Mutating a nanobody against a DUF86 protein

The target is a DUF86 domain-containing protein from Pseudonocardiaceae.

Target sequence: MKRATPERLRDILEAANTAAQIRPSSRHEFDADLKAQLALTRLVEIIGEAANHVAPTVQQANSDVPWRAIIGMRHRITHGYFEMDLNALWQVLTVDLPEVLPRIEQILAEISAASAGHRADGRCAQEE

Starting nanobody, numbered sequentially: QVQLVESGGGLVQAGGSLRLSCAASGAASSLLAVTWFRQAPGKEREFVAAVFWKSGAATYLPSVKGRFTISRDNAKNTVYLQMSSLKPEDTAVYYCGGRGKDWAFFGGSKRYWGQGTQVTVSS

Modelled complex:
């Protein structure tokens, strides 16, 4: 069964949180840590894959999020089977993702609230 | 096509407060998000806080969360950074950077940049 849009949004948030936990605290340490670079690149790919599966209607309704940039960011980072653009990866991890993630959280919360309110409609009673 | 001008910097004692402003002009209606960065002498520019223009969704550098608040006034095309409980480590030139609707890719996207405002926190 295909994962629904709320689960895809949670995947983005979880992978971004994991990336924040793994990322070295300085650019100098990051440049010297091939294991972190590879793990972080994979997490960026996971985020892009999850964003690609967010329903098109949700993407269109929330066009202030740069969905195409999120989906395609791995192509800015990888240039072949072993080359990574460390400047691009660092920029994505320390600026671009932090900028967009609160909006992703907001969208998930809105979808969840709409689902809860929709279910509550059928059970509203005046005696309450 | 968008111009950004920072103001509100100055000298303040540790524990004090400042409010920075980032005023947008020109095609300011095209902005989607505004981000504050800072750069201390000899250091790389670092992310401080960001806000989405329409939604008000905001994020913060962990070391400033709880002390700084970013906000916007869309009618005035202005973003504010309210800084409180300031520390000497907050000393830097503060820049605002704007992203427009042509937010085409991550990892090197163009921004509209202001010229910066100096914040100095003395002990």
């Amino acid at each position: 069964m295909k994962r629904a849009t709320p689960e895809r949004l949670r995947d983005i948030l979880e992978a971004a949180n994991t990336a924040a936990q793994i990322r070295p605290s300085s650019r100098h340490e990051f440049d010297a840590d091939l294991k972190a670079q590879l793990a972080l690149t994979r997490l960026v790919e996971i985020i892009g894959e999850a964003a690609n599966h967010v329903a098109p209607t949700v993407q269109q309704a929330n066009s202030d999020v740069p969905w195409r940039a999120i989906i395609g960011m791995r192509h800015r980072i990888t240039h072949g089977y072993f080359e990574m653009d460390l400047n691009a990866l660092w920029q994505v991890l320390t600026v671009d993702l932090p900028e967009v993630l609160p909006r992703i959280e907001q969208i998930l919360a809105e979808i969840s609230a709409a689902s809860a309110g929709h279910r509550a409609d059928g059970r509203c009673a005046q005696e309450e | 096509q968008v111009q950004l001008v920072e103001s509100g910097g100055g000298l303040v004692q540790a524990g004090g407060s400042l409010r920075l402003s980032c005023a947008a002009s020109g095609a300011a209606s095209s902005l989607l998000a505004v981000t504050w960065f800072r750069q201390a002498p000899g250091k790389e520019r670092e992310f401080v806080a960001a806000v989405f223009w329409k939604s008000g969704a905001a994020t913060y550098l962990p070391s400033v969360k709880g002390r700084f608040t970013i906000s916007r006034d869309n009618a005035k095309n202005t973003v504010y950074l309210q800084m409180s409980s300031l520390k000497p480590e907050d000393t830097a030139v503060y820049y605002c950077g704007g992203r427009g609707k042509d937010w085409a890719f991550f990892g090197g996207s163009k921004r509209y940049w202001g010229q910066g405002t100096q914040v100095t926190v003395s002990s």

All structures and binding effects described here come from a prediction model, not from experiments.

What does Phe52Glu/Phe106Arg/Arg111Asp do to the starting nanobody? Predicted affinity decreases sharply, and the model cannot place the binder reliably. Phe52 in CDR2 had rested against the target's Asp64, Val100 and Arg103. In CDR3, Phe106 had covered a largely hydrophobic patch including the target's Pro66, Ile70, Met73 and Val92, while Arg111 formed a salt bridge with its Glu99. Putting charge into that patch and an acid near Glu99 could both be costly, but their effects cannot be separated.

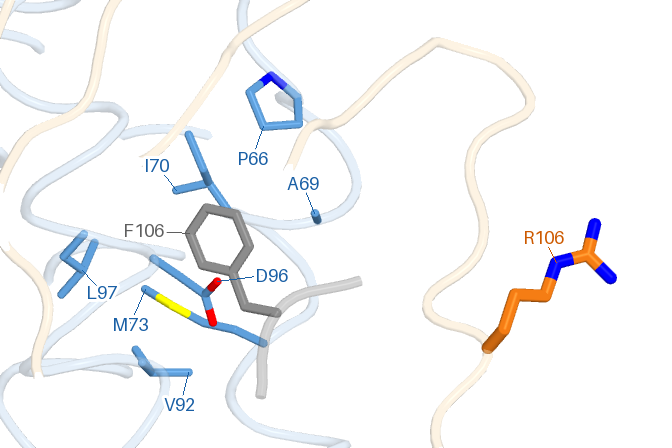
Phe106Arg laid onto the earlier pose near Ile70, Met73 and Val92, with the old side chain gray, the new one orange and target residues blue. The close-ups each come from a single predicted structure, whose polar contacts are dashed; the text goes by what most predictions agree on, which may be fewer bonds.

How does Phe52Ile fare alone? Predicted affinity is about the same, so the starting design remains the current lead. The pose shifts, and isoleucine keeps only the contact with the target's Arg103. The binder's Trp103 moves from the target's Pro66 to Val100, and such adjustments may make up for the missing ring.

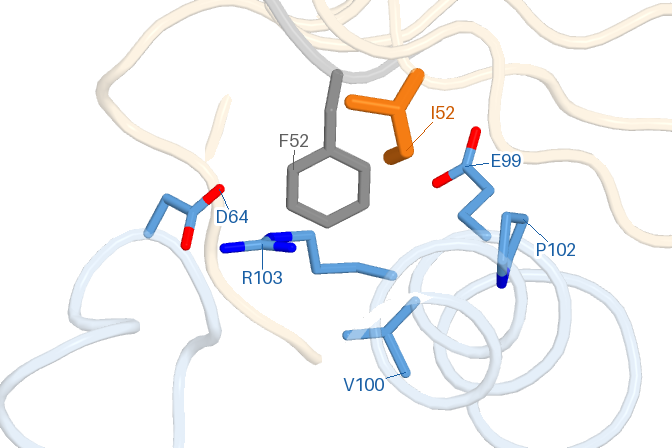
Phe52Ile beside the target's Asp64, Val100 and Arg103.

What about Thr59Leu, also in CDR2? It is computed to be unfavorable and is dropped. Leucine touches the target's Pro98 and Pro102 just as threonine did, so the local contacts do not explain the result. Farther away, the binder's Phe106 loses Pro66 and Ala69, hinting that the larger residue changes how the nanobody sits.

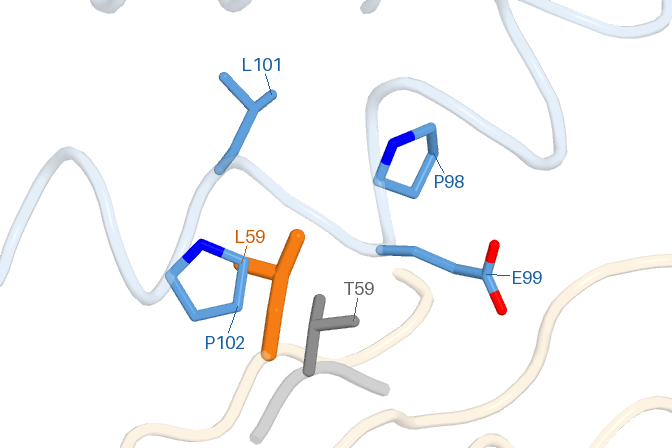
Thr59Leu with the target's Pro98 and Pro102.

Does Phe105Met in CDR3 make a difference? Predicted affinity hardly moves, and the current lead stays. Methionine lies against the target's Arg76 as phenylalanine did, suggesting that this contact does not need an aromatic ring.

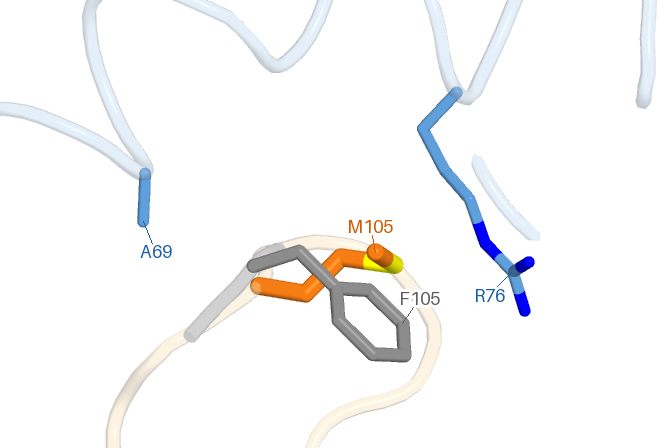
Phe105Met near the target's Ala69 and Arg76.

What comes of Ser55His/Phe106Tyr/Arg111Lys? The set is computed to be neutral and is not kept. In CDR2, His55 hydrogen bonds to the target's Asp64, Arg103 and Gln106, which serine only grazed. Tyr106 leaves the hydrophobic patch for the target's Ala88, while the binder's Phe105 moves onto Ala69 and Ile70. Lys111 gives up the salt bridge to Glu99. Gains and losses may be cancelling.

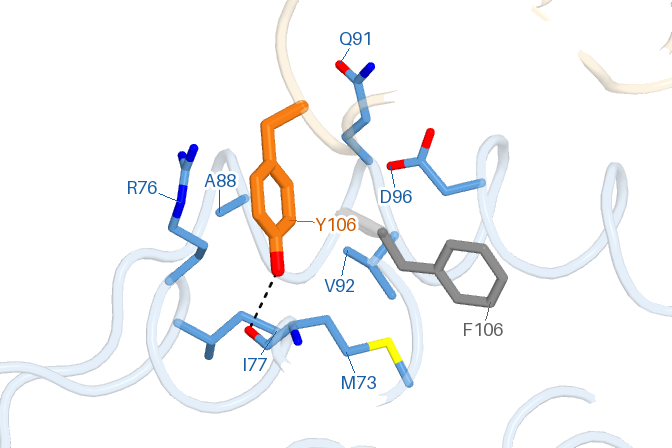
Phe106Tyr near the target's Met73, Ala88 and Asp96, with the old binder laid onto the new pose.

What happens with Ala57Glu in CDR2? Predicted affinity decreases, so alanine stays. It sits against the target's Pro102 and Arg103, whereas glutamate loses the proline and hydrogen bonds to Gln106. No salt bridge forms with Arg103, so the new bond may not repay the cost of drawing a charge out of water.

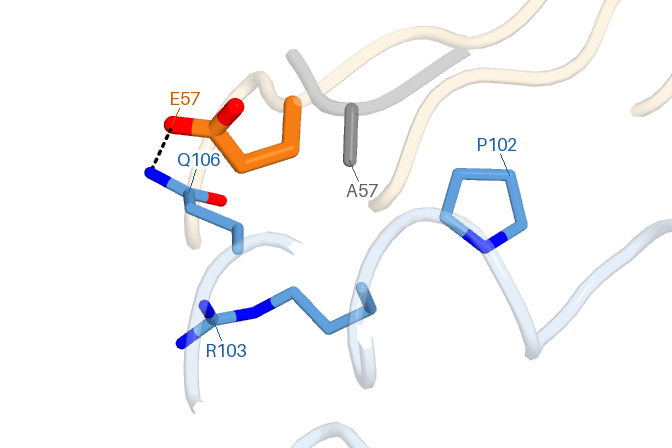
Ala57Glu among the target's Pro102, Arg103 and Gln106.

And Ala50Asn, at the start of the same loop? This mutation is computed to be unfavorable and is discarded. Alanine fits against the target's Glu99, but asparagine makes only glancing contact, and the binder's Thr35 and Phe47 also lose their packing there. The larger, polar side chain probably disturbs a snug fit around the glutamate.

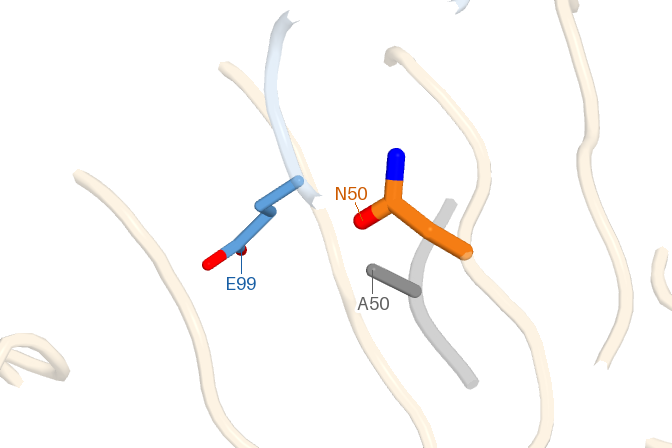
Ala50Asn next to the target's Glu99.

How does the design respond to Phe52Ser? There is no appreciable change in predicted affinity, and the current lead stands. Serine gives up the ring's contacts with the target's Asp64, Val100 and Arg103 and merely brushes Pro102 and Gln106. As with isoleucine, this suggests that the ring contributes less than its contacts imply.

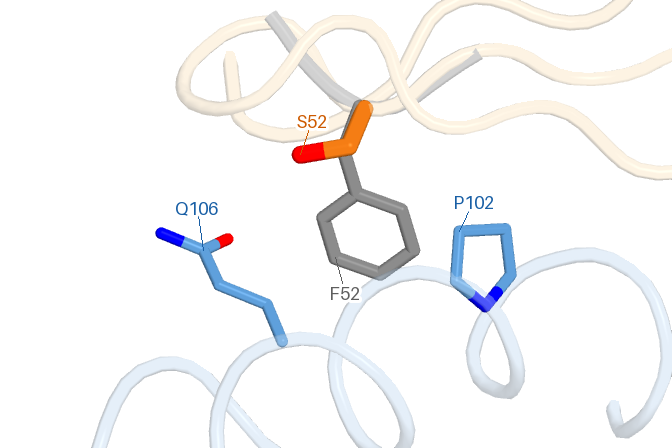
Phe52Ser near the target's Pro102 and Gln106, with the old binder laid onto the new pose.

What does Gly108Phe do in CDR3? Predicted affinity increases, and this variant becomes the current lead. Glycine only skimmed the target's Arg76 and Gln91, while the new ring rests against Gln91. The loop also rearranges: the binder's Phe105 leaves Arg76 for Ala69 and Ile70, Phe106 leaves Pro66 and Ala69, and Trp103 reaches Val100. The benefit may owe as much to this repacking as to the added ring.

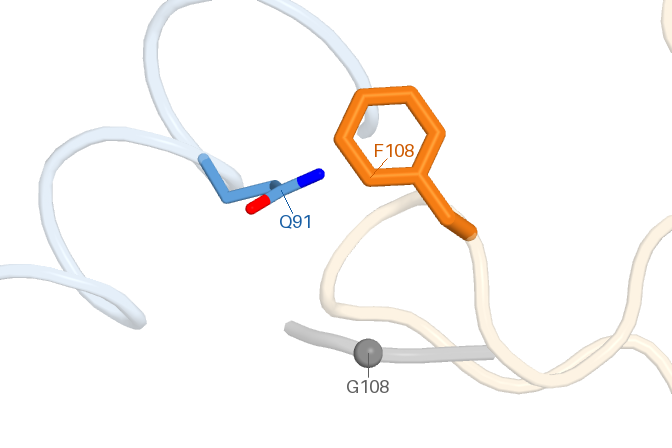
Gly108Phe by the target's Gln91, with the old binder laid onto the new pose.

What is the effect of Arg111Lys by itself? It is computed to be unfavorable, so arginine is retained. Lysine has the same charge but again fails to hold the salt bridge with the target's Glu99. Arginine's longer reach and broad guanidinium group probably suit this pairing better, and the accompanying mutations may have masked the loss earlier.

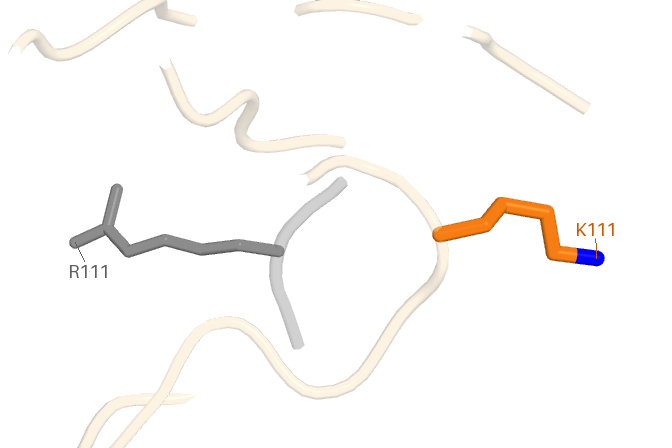
Arg111Lys, with the old binder laid onto the new pose and no target residue close enough to draw.

Where does Phe106Gly take the design? Predicted affinity increases, giving a new current lead. In the rearranged loop, Phe106 had been lying against the target's Met73, Arg76, Ile77, Ala88 and Val92. Glycine sheds those contacts but keeps the backbone hydrogen bond to Asp96. The binder's Phe105 gains Pro66 and now covers the patch that Phe106 originally held. Removing one ring plausibly lets its neighbor settle in, even though the binder's Arg99 loses its salt bridge to Glu99.

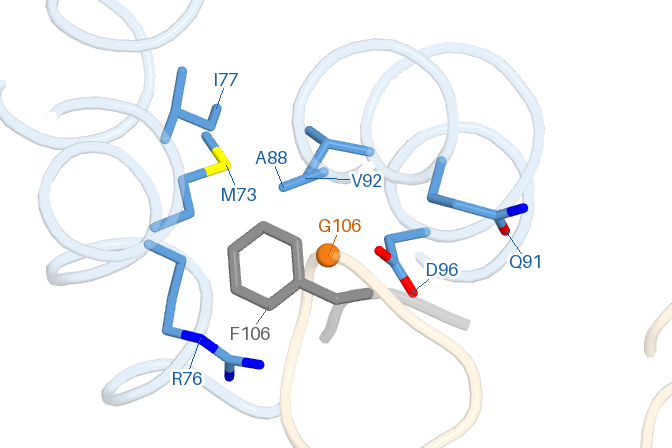
Phe106Gly near the target's Met73, Arg76, Val92 and Asp96.

How does Phe52Trp compare with this design? Predicted affinity is essentially level, and the mutation is set aside. Tryptophan keeps the contacts with the target's Asp64, Val100 and Arg103 and adds a hydrogen bond to the Glu99 backbone. Possibly offsetting that, the binder's Ser55 loses its packing against Arg103, and Trp103 loses Val100.

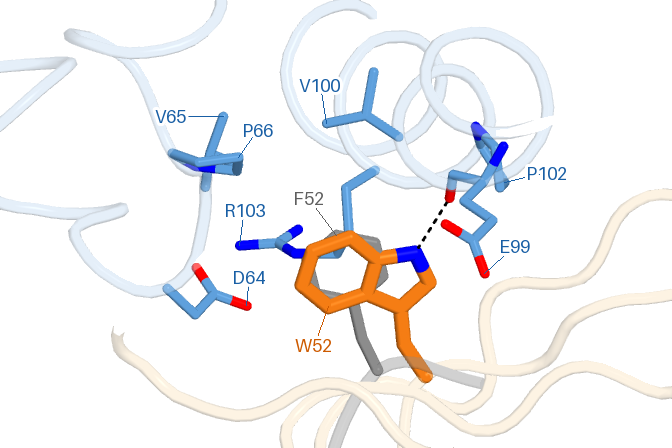
Phe52Trp with the target's Asp64, Glu99, Val100 and Arg103.

What follows from Leu32Ala in CDR1? Predicted affinity decreases, and the current lead is unchanged. Leucine leans on the target's Asp64, which alanine seems too short to reach. The binder's Ser55 also loses a hydrogen bond to Gln106, so leucine may help position the neighboring loop.

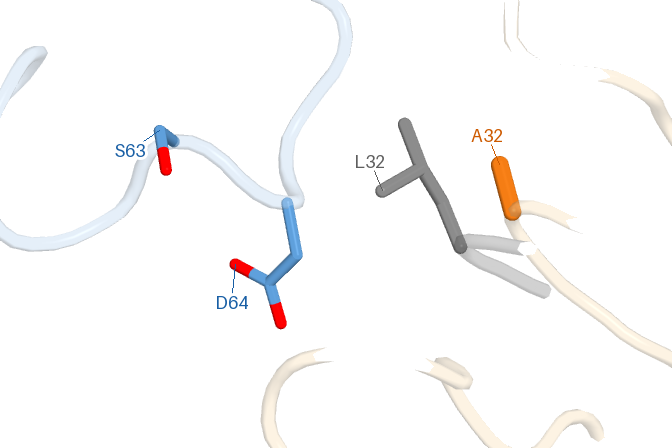
Leu32Ala near the target's Ser63 and Asp64.

What about Ser55Asp/Ala58Pro/Phe108Leu? The combination is computed to be strongly unfavorable and is not carried forward. Asp55 loses serine's contacts with the target's Arg103 and Gln106. Pro58, like the alanine before it, hardly meets the target, but the adjacent Ala57 comes away from Pro102 and Arg103. Leu108 touches Arg76, whereas Phe108 has no persistent partner in the current lead. The losses cluster in CDR2, though no single mutation can be blamed.

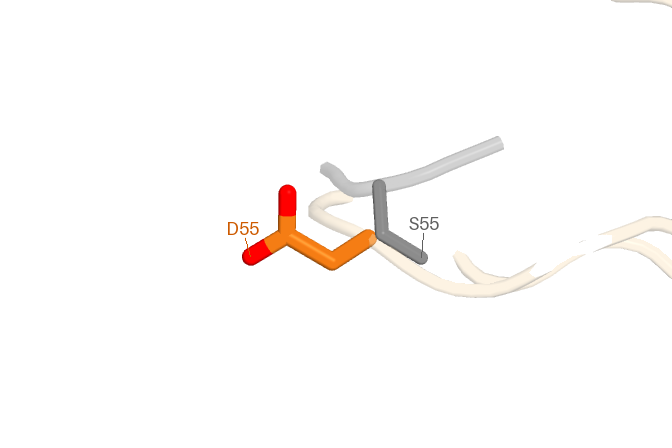
Ser55Asp, with the old binder laid onto the new pose and no target residue near enough to show.

What results from Phe52Tyr/Phe105Val/Gly107Trp? Predicted affinity decreases steeply, so the current lead holds. Tyr52 hydrogen bonds to the target's Glu99 backbone but loses Asp64 and Val100. Val105 all but leaves the hydrophobic patch, and Trp107, replacing a glycine that scarcely reached the target, takes it over. The pose shifts, and the binder's Gly106 loses its backbone bond to Asp96. Filling the patch is apparently not enough, and the loop's shape may matter too.

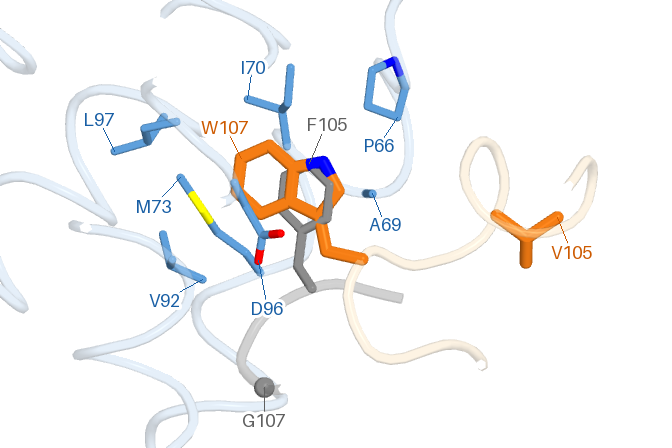
Phe105Val and Gly107Trp by the target's Pro66, Ile70, Met73 and Val92, with the old binder laid onto the new pose.

How does Ala28Val/Phe52Trp/Ser55Ala turn out? It is computed to be favorable and becomes the current lead. Position 28 in CDR1 makes no lasting contact before or after. Trp52 again bonds to the target's Glu99 backbone, while Ala55 stays against Arg103 and hydrogen bonds to Gln106 through its own backbone. This time the binder's Trp103 keeps Val100. Since Phe52Trp alone was neutral, the gain seems to need at least one of the other mutations, perhaps because alanine accommodates the larger ring.

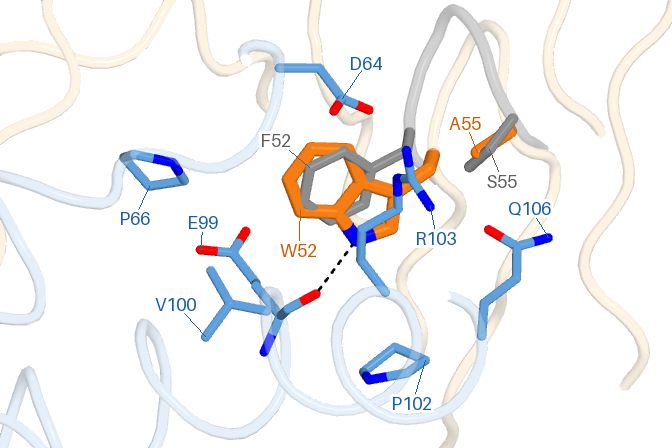
Phe52Trp and Ser55Ala with the target's Asp64, Glu99, Arg103 and Gln106.

What does Ser109Glu do in CDR3? Predicted affinity stays about where it was, and the mutation is not adopted. Glutamate forms a salt bridge with the target's Arg76, where serine had no regular partner. Such a pair may gain little over keeping both charges in water.

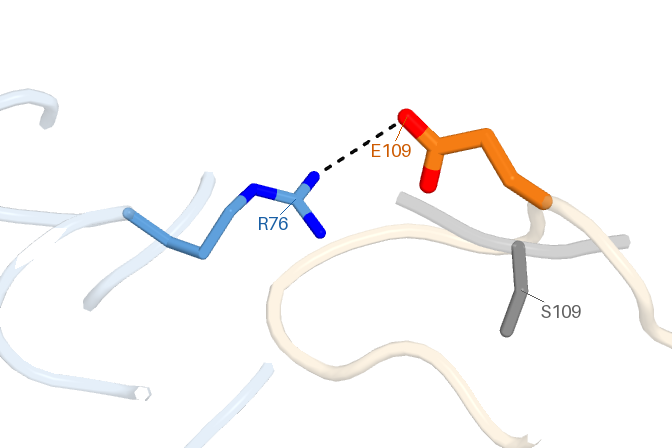
Ser109Glu beside the target's Arg76.

The best design overall carries Ala28Val/Phe52Trp/Ser55Ala/Phe106Gly/Gly108Phe. Its predicted affinity is far higher than at the start, and its interface is modelled with confidence.

Final sequence: QVQLVESGGGLVQAGGSLRLSCAASGAVSSLLAVTWFRQAPGKEREFVAAVWWKAGAATYLPSVKGRFTISRDNAKNTVYLQMSSLKPEDTAVYYCGGRGKDWAFGGFSKRYWGQGTQVTVSS

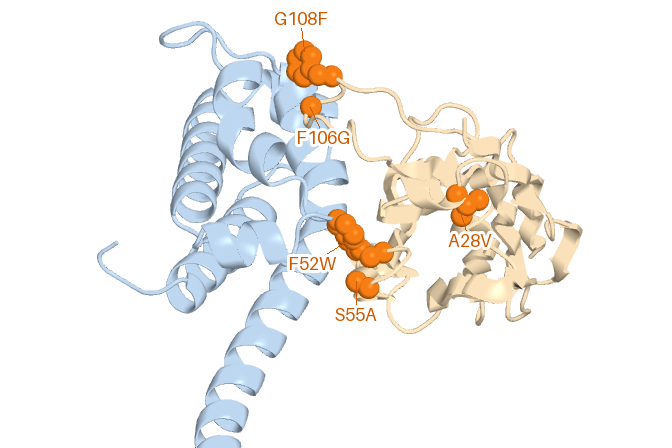
The final complex, with the target pale blue, the binder pale orange and side chains that differ from the start as orange spheres.

For this target, the predictions favor an aromatic ring on the patch formed by its Pro66, Ala69, Ile70, Met73, Val92 and Val100. The binder's Phe105 supplies it, beside a Gly106 whose backbone bonds to Asp96 and a Phe108 that ends up against Arg76 and Ala88. The target's acids take complementary partners: Asp96 pairs with the binder's Arg99 and Trp103, and Glu99 with Thr35 and Arg111. Framework residues Phe37 and Phe47 cover the target's Val95 and Pro98, although neither was varied.

Elsewhere on the binder, the predictions favor leucine's reach at 32 and compact, uncharged residues at 50, 57 and 59. Position 52 tolerates several sizes, with tryptophan helping only alongside Val28 and Ala55. They argue against lysine at 111, asparagine at 50, glutamate at 57 and leucine at 59 and, less certainly, against charge in the hydrophobic patch or CDR3 changes that break the backbone bond to the target's Asp96.